Student: The target is a YfcL family protein from Alteromonadaceae, with this sequence: MLPPAAAPQSVVEKIAKIESALDDVVNHGSDDELFIASYLQGHFAVEARQLEMQENATITLLDEKMQESLQQAFANNELEGDDAARVSALWAKLMSESR

The starting nanobody is: QVQLQESGGGLVQPGGSLRLSCAASGDIIEIHMAGWYRQAPGHQRELVAVKLNEEKELYTESVKGRFTISRDNARKMVYLQMNSLKPEDTAVYYCNAMAFVREGGLVRLGQYWGQGTQVTVSS

Predicted starting complex, target first:
């Protein structure tokens, strides 16, 4: 139903894998993981949707946009306690796992 | 321009019930997740309940079985039904939502808080 993405297929495939991993954690993860994964999922949805429409998209650009989005949110004190560190750790894990 | 407005707080005896409501208004495309936090004097604000999507919600351990979160996506409302209230539930309760909003022709993810509503459980 969606039009083809403008981004390179390798980037589209990486986005799809990350989406699937996040969905799995939200639907099947432990209670400790659910809030963190859902928070990250919201940020990812915005950045991934925008990137898919860019012919020059790269995995590096995805990471840069995500880091910018998360750091901006952290600077606004959106999260409490260790949650910001846990969100960053989950993102790093997802980036390393999608080989 | 997005605003959250709580209602339903008040004074209740131990064992009693209250229902909190939170109305979200403004230029919201879609609420991603929404919930309730509380803060008692001298304590950090803590998560009470969050509705992650239509099928999933989380509760802090001390309220499981007693509190129920729900939401009405069409009306952009979030609710917290609080039963079997205890003195330790006394706090200011805040509504929180993460929502996709339109800003300057772009979609952004925003996080919004209500002003809080006092819940006091005392005999």
């Amino acid at each position: 139903m969606l039009p083809p993405a403008a981004a390179p297929q390798s980037v589209v495939e990486k986005i799809a894998k990350i989406e699937s991993a996040l969905d799995d954690v939200v639907n099947h993860g432990s209670d400790d993981e659910l809030f963190i994964a859902s928070y990250l999922q919201g940020h990812f949805a915005v950045e991934a949707r925008q990137l898919e429409m860019q012919e020059n998209a790269t995995i590096t650009l995805l990471d840069e946009k995500m880091q910018e989005s998360l750091q901006q949110a952290f600077a606004n004190n959106e999260l409490e306690g260790d949650d910001a560190a846990r969100v960053s750790a989950l993102w790093a894990k997802l980036m390393s796992e999608s080989r | 321009q997005v605003q959250l407005q709580e209602s339903g707080g008040g004074l209740v005896q131990p064992g009693g019930s209250l229902r909190l409501s939170c109305a979200a208004s403004g230029d919201i495309i879609e609420i991603h997740m929404a919930g309730w936090y509380r803060q008692a004097p001298g304590h950090q604000r803590e998560l009470v309940a969050v509705k992650l999507n239509e099928e999933k919600e989380l509760y802090t351990e001390s309220v499981k079985g007693r509190f129920t979160i729900s939401r009405d996506n069409a009306r952009k409302m979030v609710y917290l039904q609080m039963n079997s209230l205890k003195p330790e539930d006394t706090a200011v309760y805040y509504c929180n939502a993460m929502a996709f909003v339109r800003e300057g022709g772009l979609v952004r993810l925003g996080q919004y808080w209500g002003q809080g509503t006092q819940v006091t459980v005392s005999s």

Tutor: Every structure and outcome here comes from a computational prediction, not from an experiment.

Student: Numbering each chain sequentially, which way does the binder mutation L52→F shift predicted affinity?

Tutor: Upward, so this mutant becomes the parent sequence. In CDR2, L52 rests against the target's L34 and F35. Phenylalanine keeps both and also reaches S38, although the binder's L58 loses touch with F35. The broader ring probably covers this hydrophobic stretch of helix better.

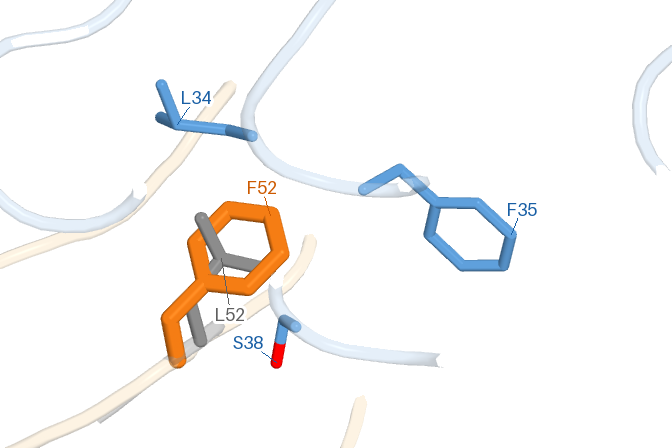
L52→F beside target L34, F35 and S38, with the old side chain in gray, the new one in orange and target residues in blue. These views use one predicted model apiece and draw its polar contacts as dashes; only those that persist from model to model count as bonds in the text.

Student: Is binding preserved with L58→F?

Tutor: No, predicted binding falls sharply. L58, also in CDR2, lies against the target's D31, whereas the mutant has no reliable docking position. The ring may be too bulky here, but there are no dependable contacts to confirm that.

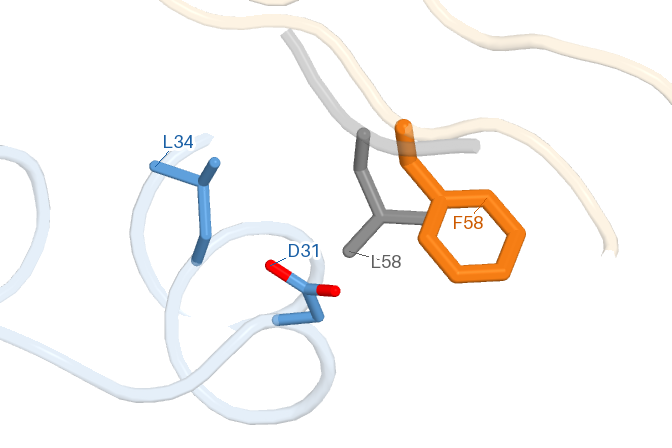
L58→F with target D31 and L34.

Student: Does F100→S help or harm?

Tutor: It is predicted to harm binding badly. F100 in CDR3 spreads over the target's G42, A45 and V46, and with serine the complex cannot be placed with confidence. Those small, nonpolar residues leave room for a ring, and a short polar side chain presumably leaves them uncovered.

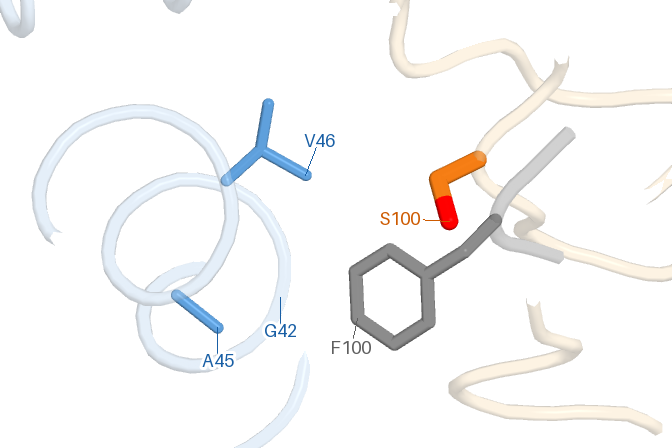
F100→S with target G42, A45 and V46.

Student: Where does affinity go with L58→P and F100→Q together?

Tutor: Steeply down, in the prediction. The parent's contacts from L58 to target D31 and from F100 to G42, A45 and V46 give way to an uncertain binding arrangement. Proline constrains the backbone and glutamine is polar, so either could be responsible.

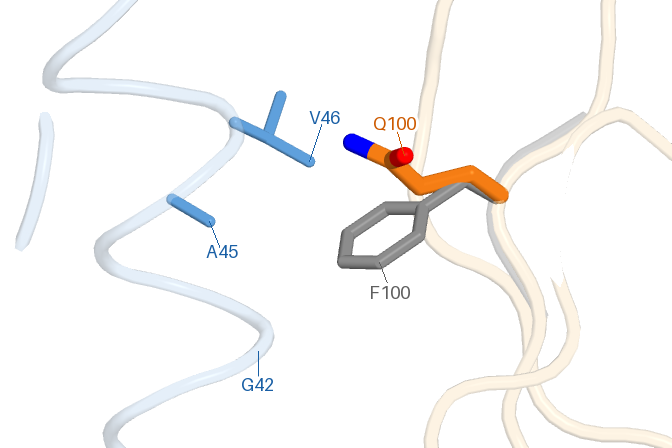
F100→Q with target G42, A45 and V46, the mutant laid onto the parent's pose.

Student: Does binding survive L109→A?

Tutor: Yes, predicted binding is essentially unchanged, and the parent stays. L109 in CDR3 touches the target's G42 and H43, while alanine keeps only H43. The binder's F100 also loses A45, but M98 picks up G42 and V107 picks up V46, so neighbors may compensate for the shorter side chain.

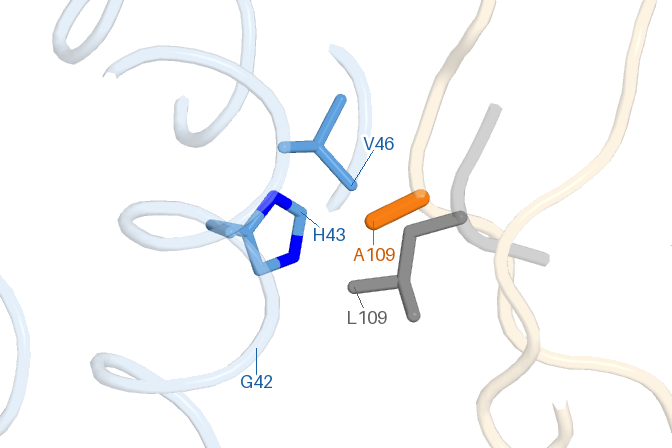
L109→A with target G42, H43 and V46.

Student: Is L58→I a help or a harm?

Tutor: A harm to predicted binding. Isoleucine still touches the target's D31, and the binder's M33 gains a contact with S38, so the contacts don't explain the drop. Branching closer to the backbone may simply fit less well than leucine's shape.

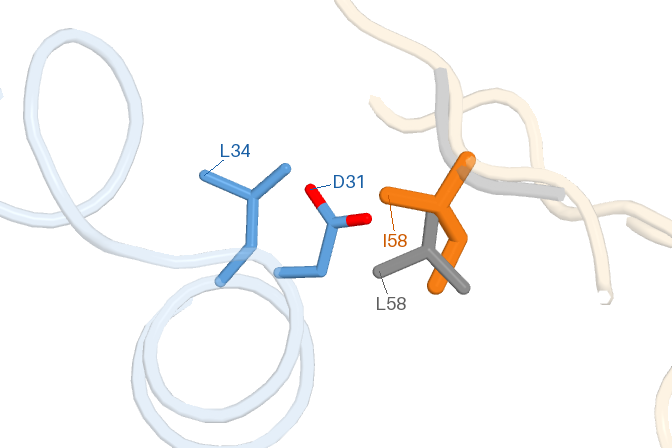
L58→I with target D31 and L34.

Student: In which direction do K56→H and Q111→N move affinity?

Tutor: It likely rises, and both mutations enter the parent sequence. In CDR2, K56 touches the target's L34. Histidine keeps that contact, settles against N27 and hydrogen-bonds to its backbone. In CDR3, Q111 hydrogen-bonds to the backbone of target E78, while the shorter asparagine bonds to its side chain, still lying against it. The binder's M33 also gains S38. Both new residues offer plausible polar partners, but neither can be credited separately.

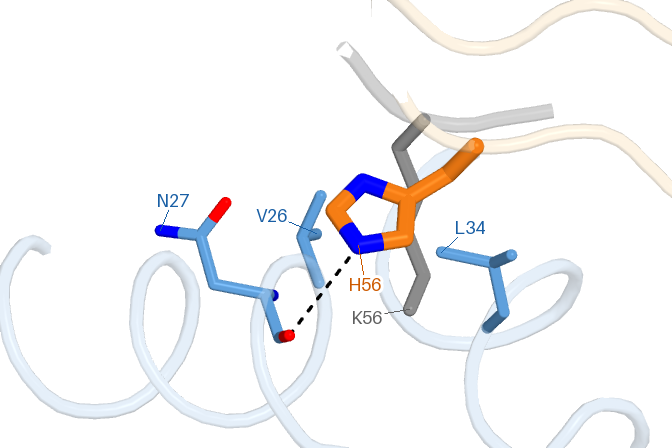
K56→H with target V26, N27 and L34.

Student: Does the N53→S mutant hold on to its binding?

Tutor: Not fully; it is expected to bind more weakly. N53 in CDR2 only grazes the target's V26, and serine makes no consistent contact. So small a loss hardly explains the result, though asparagine might help shape the loop.

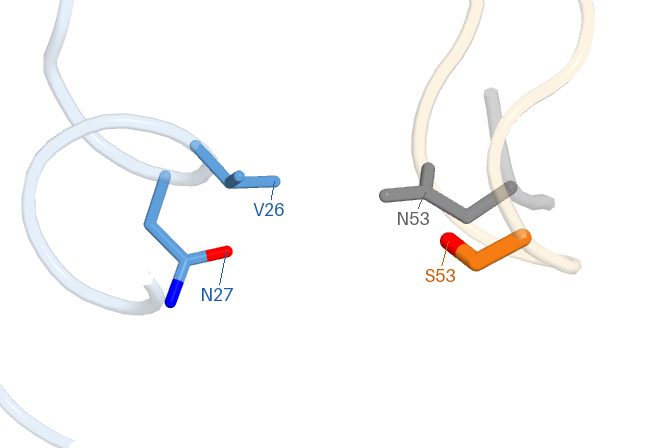
N53→S with target V26 and N27.

Student: Tell me plainly whether L109→F helps or harms.

Tutor: It helps predicted binding and is carried forward. Phenylalanine meets the same target residues as leucine, G42 and H43. Meanwhile the binder's H32 loses its contact and backbone hydrogen bond with G42, and V107's backbone loses a hydrogen bond to Q50. Those changes don't account for a gain. Since alanine was tolerated, bulk seems optional here, but a ring may fit especially well over glycine and beside histidine.

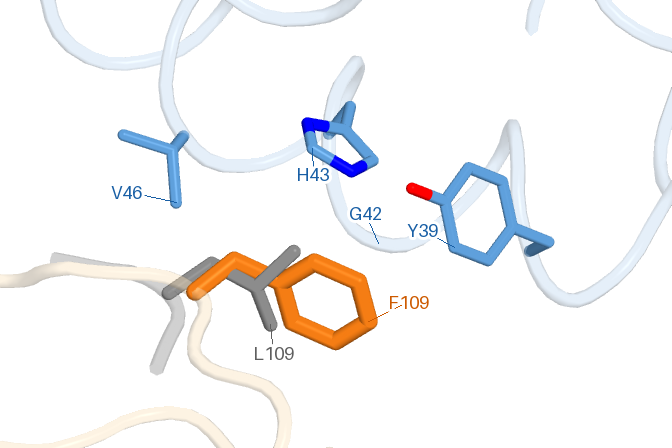
L109→F with target Y39, G42, H43 and V46.

Student: Which way does affinity move with I29→V and M98→F?

Tutor: It likely drops. Position 29 in CDR1 has no lasting target contact with either residue. Position 98 in CDR3 leans on the target's Y39 before and after, and the binder's M33 now touches Y39 too. Flexible methionine may fit better than a rigid ring, or valine may alter CDR1; the two can't be separated.

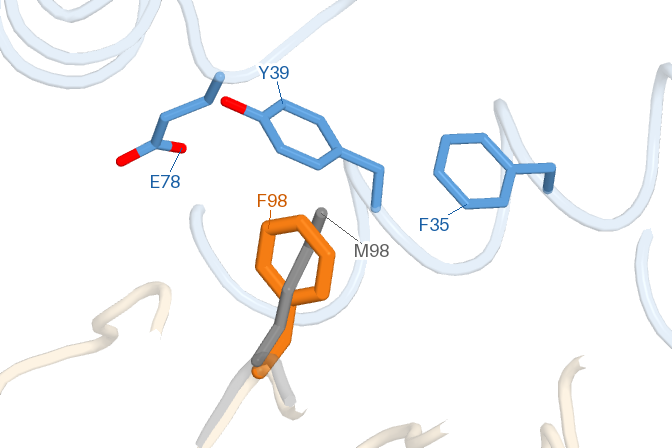
M98→F with target F35, Y39 and E78.

Student: Is binding retained after H32→S?

Tutor: No, it is predicted to be much weaker. H32 in CDR1 hydrogen-bonds to the backbone of target S38, while serine makes no stable contact and the binder shifts position. M33 loses S38 and F52 loses F35, as M98 moves onto F35 and both F109 and N111 meet Y39. Histidine probably holds the binder in register through a bond that serine is too short to make.

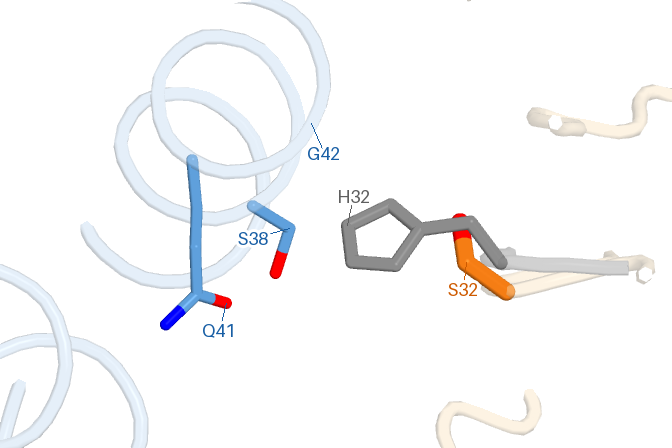
H32→S with target S38, Q41 and G42.

Student: Is H56→F good or bad for binding?

Tutor: Bad, as modelled. H56 sits against the target's N27 and L34, but phenylalanine holds neither, and the binder's F52 loses F35. New contacts from H32 to S38, L47 to D31 and M98 to F35 evidently don't compensate. A ring alone seems insufficient, and histidine's smaller, polar one may better suit the edge by N27.

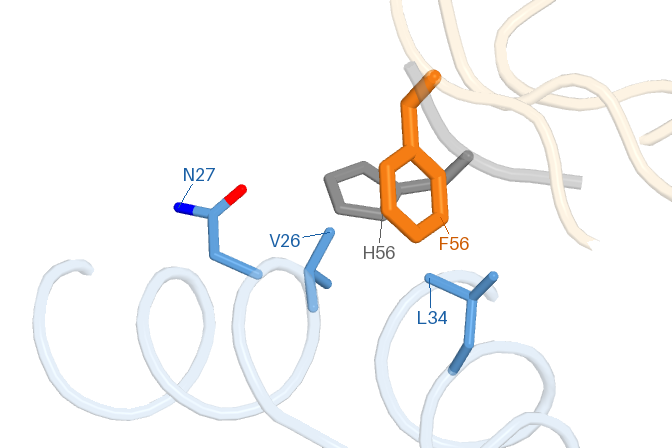
H56→F with target V26, N27 and L34.

Student: What is the direction for F52→Y with F100→I?

Tutor: Predicted affinity goes far down. F52 covers the target's L34, F35 and S38, whereas tyrosine keeps only L34 and reaches to V26. Isoleucine at 100 keeps V46 but gives up G42 and A45. The binder's M33 also loses F35, while H32 gains G42. The added hydroxyl may displace one ring, and isoleucine may be too compact to replace the other, but the blame can't be divided.

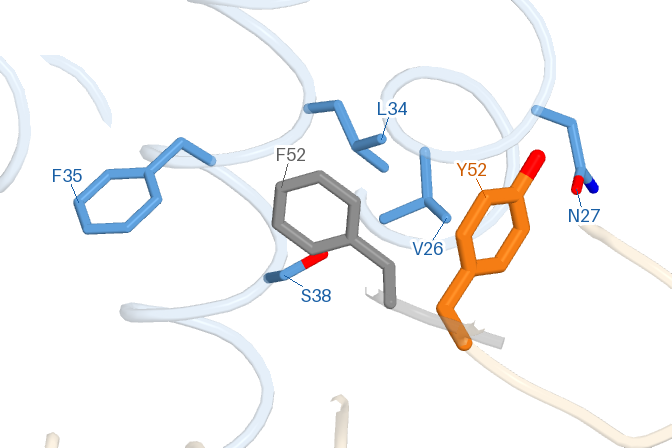
F52→Y with target V26, N27, L34, F35 and S38.

Student: Is binding maintained with L58→G?

Tutor: No, the prediction is weaker binding. Glycine scarcely reaches the target's D31, where leucine rested, and the binder's F52 loses F35. That comes despite H32 gaining contact with S38 and a hydrogen bond to Q41, and M33 reaching L34. With larger, differently branched and absent side chains all faring worse, this site seems to favor leucine's particular shape.

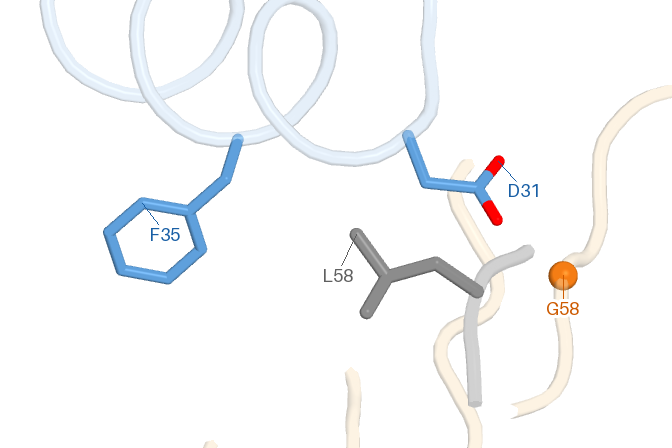
L58→G with target D31 and F35.

Student: Does R108→A help binding or hurt it?

Tutor: It is expected to hurt. This CDR3 position just brushes the target's V46 as either residue, so the contacts offer no explanation. Arginine might support the loop or provide long-range attraction to this acidic target.

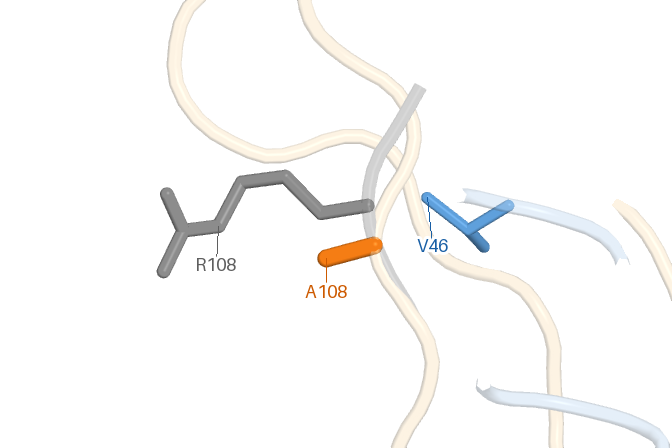
R108→A with target V46.

Student: How does affinity shift with I28→V and M98→F?

Tutor: Downward, as computed. Neither residue at CDR1 position 28 steadily touches the target. F98 keeps methionine's contact with target Y39 and adds F35. The binder's H32 gains a hydrogen bond to S38, and H56 gains one to the N27 backbone while losing L34. Both mutants carrying M98→F fare worse, which casts suspicion on it, but each also changes CDR1.

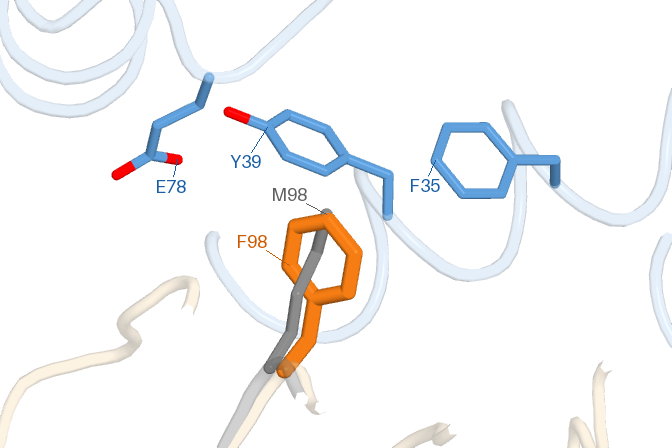
M98→F with target F35, Y39 and E78.

Student: Which design is best overall?

Tutor: The one carrying L52→F, K56→H, L109→F and Q111→N, which has a confidently modelled interface and is predicted to bind far better than the start: QVQLQESGGGLVQPGGSLRLSCAASGDIIEIHMAGWYRQAPGHQRELVAVKFNEEHELYTESVKGRFTISRDNARKMVYLQMNSLKPEDTAVYYCNAMAFVREGGLVRFGNYWGQGTQVTVSS

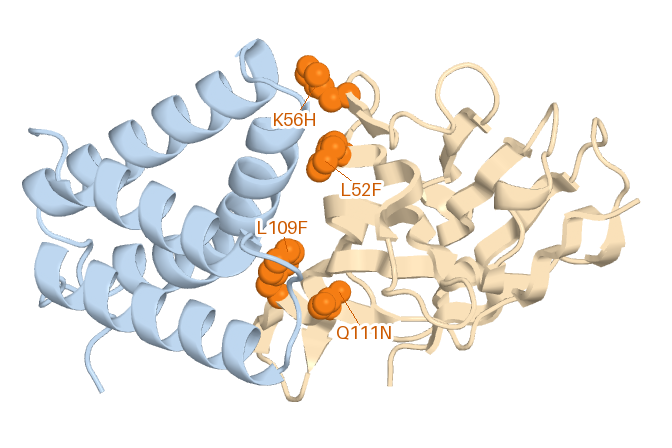
The whole final complex, with the target in pale blue, the binder in pale orange and side chains that differ from the start as orange spheres.

Student: So what does this target want from a binder?

Tutor: The predictions favor nonpolar cover along its helical face, especially phenylalanine at binder position 52 over L34, F35 and S38, at 100 over G42, A45 and V46, and at 109 over G42 and H43. Position 109 is forgiving, while every mutant replacing F100 fares far worse. The binder's M33 and V50 add cover on F35, M98 rests on Y39, and leucine is the preferred fit at 58, beside D31.

They also favor specific polar partners: H32 bonding to the target's S38 backbone, H56 beside N27 and L34, and N111 against E78, though N111 was never tried alone. The binder's framework R45 adds a salt bridge to target E80.

They disfavor shrinking H32, putting polar residues at 100 and adding rings indiscriminately: phenylalanine does poorly at 56 and 58 and is suspect at 98. They also favor keeping the binder's N53 and R108, whose replacement weakens predicted binding even though they make little contact.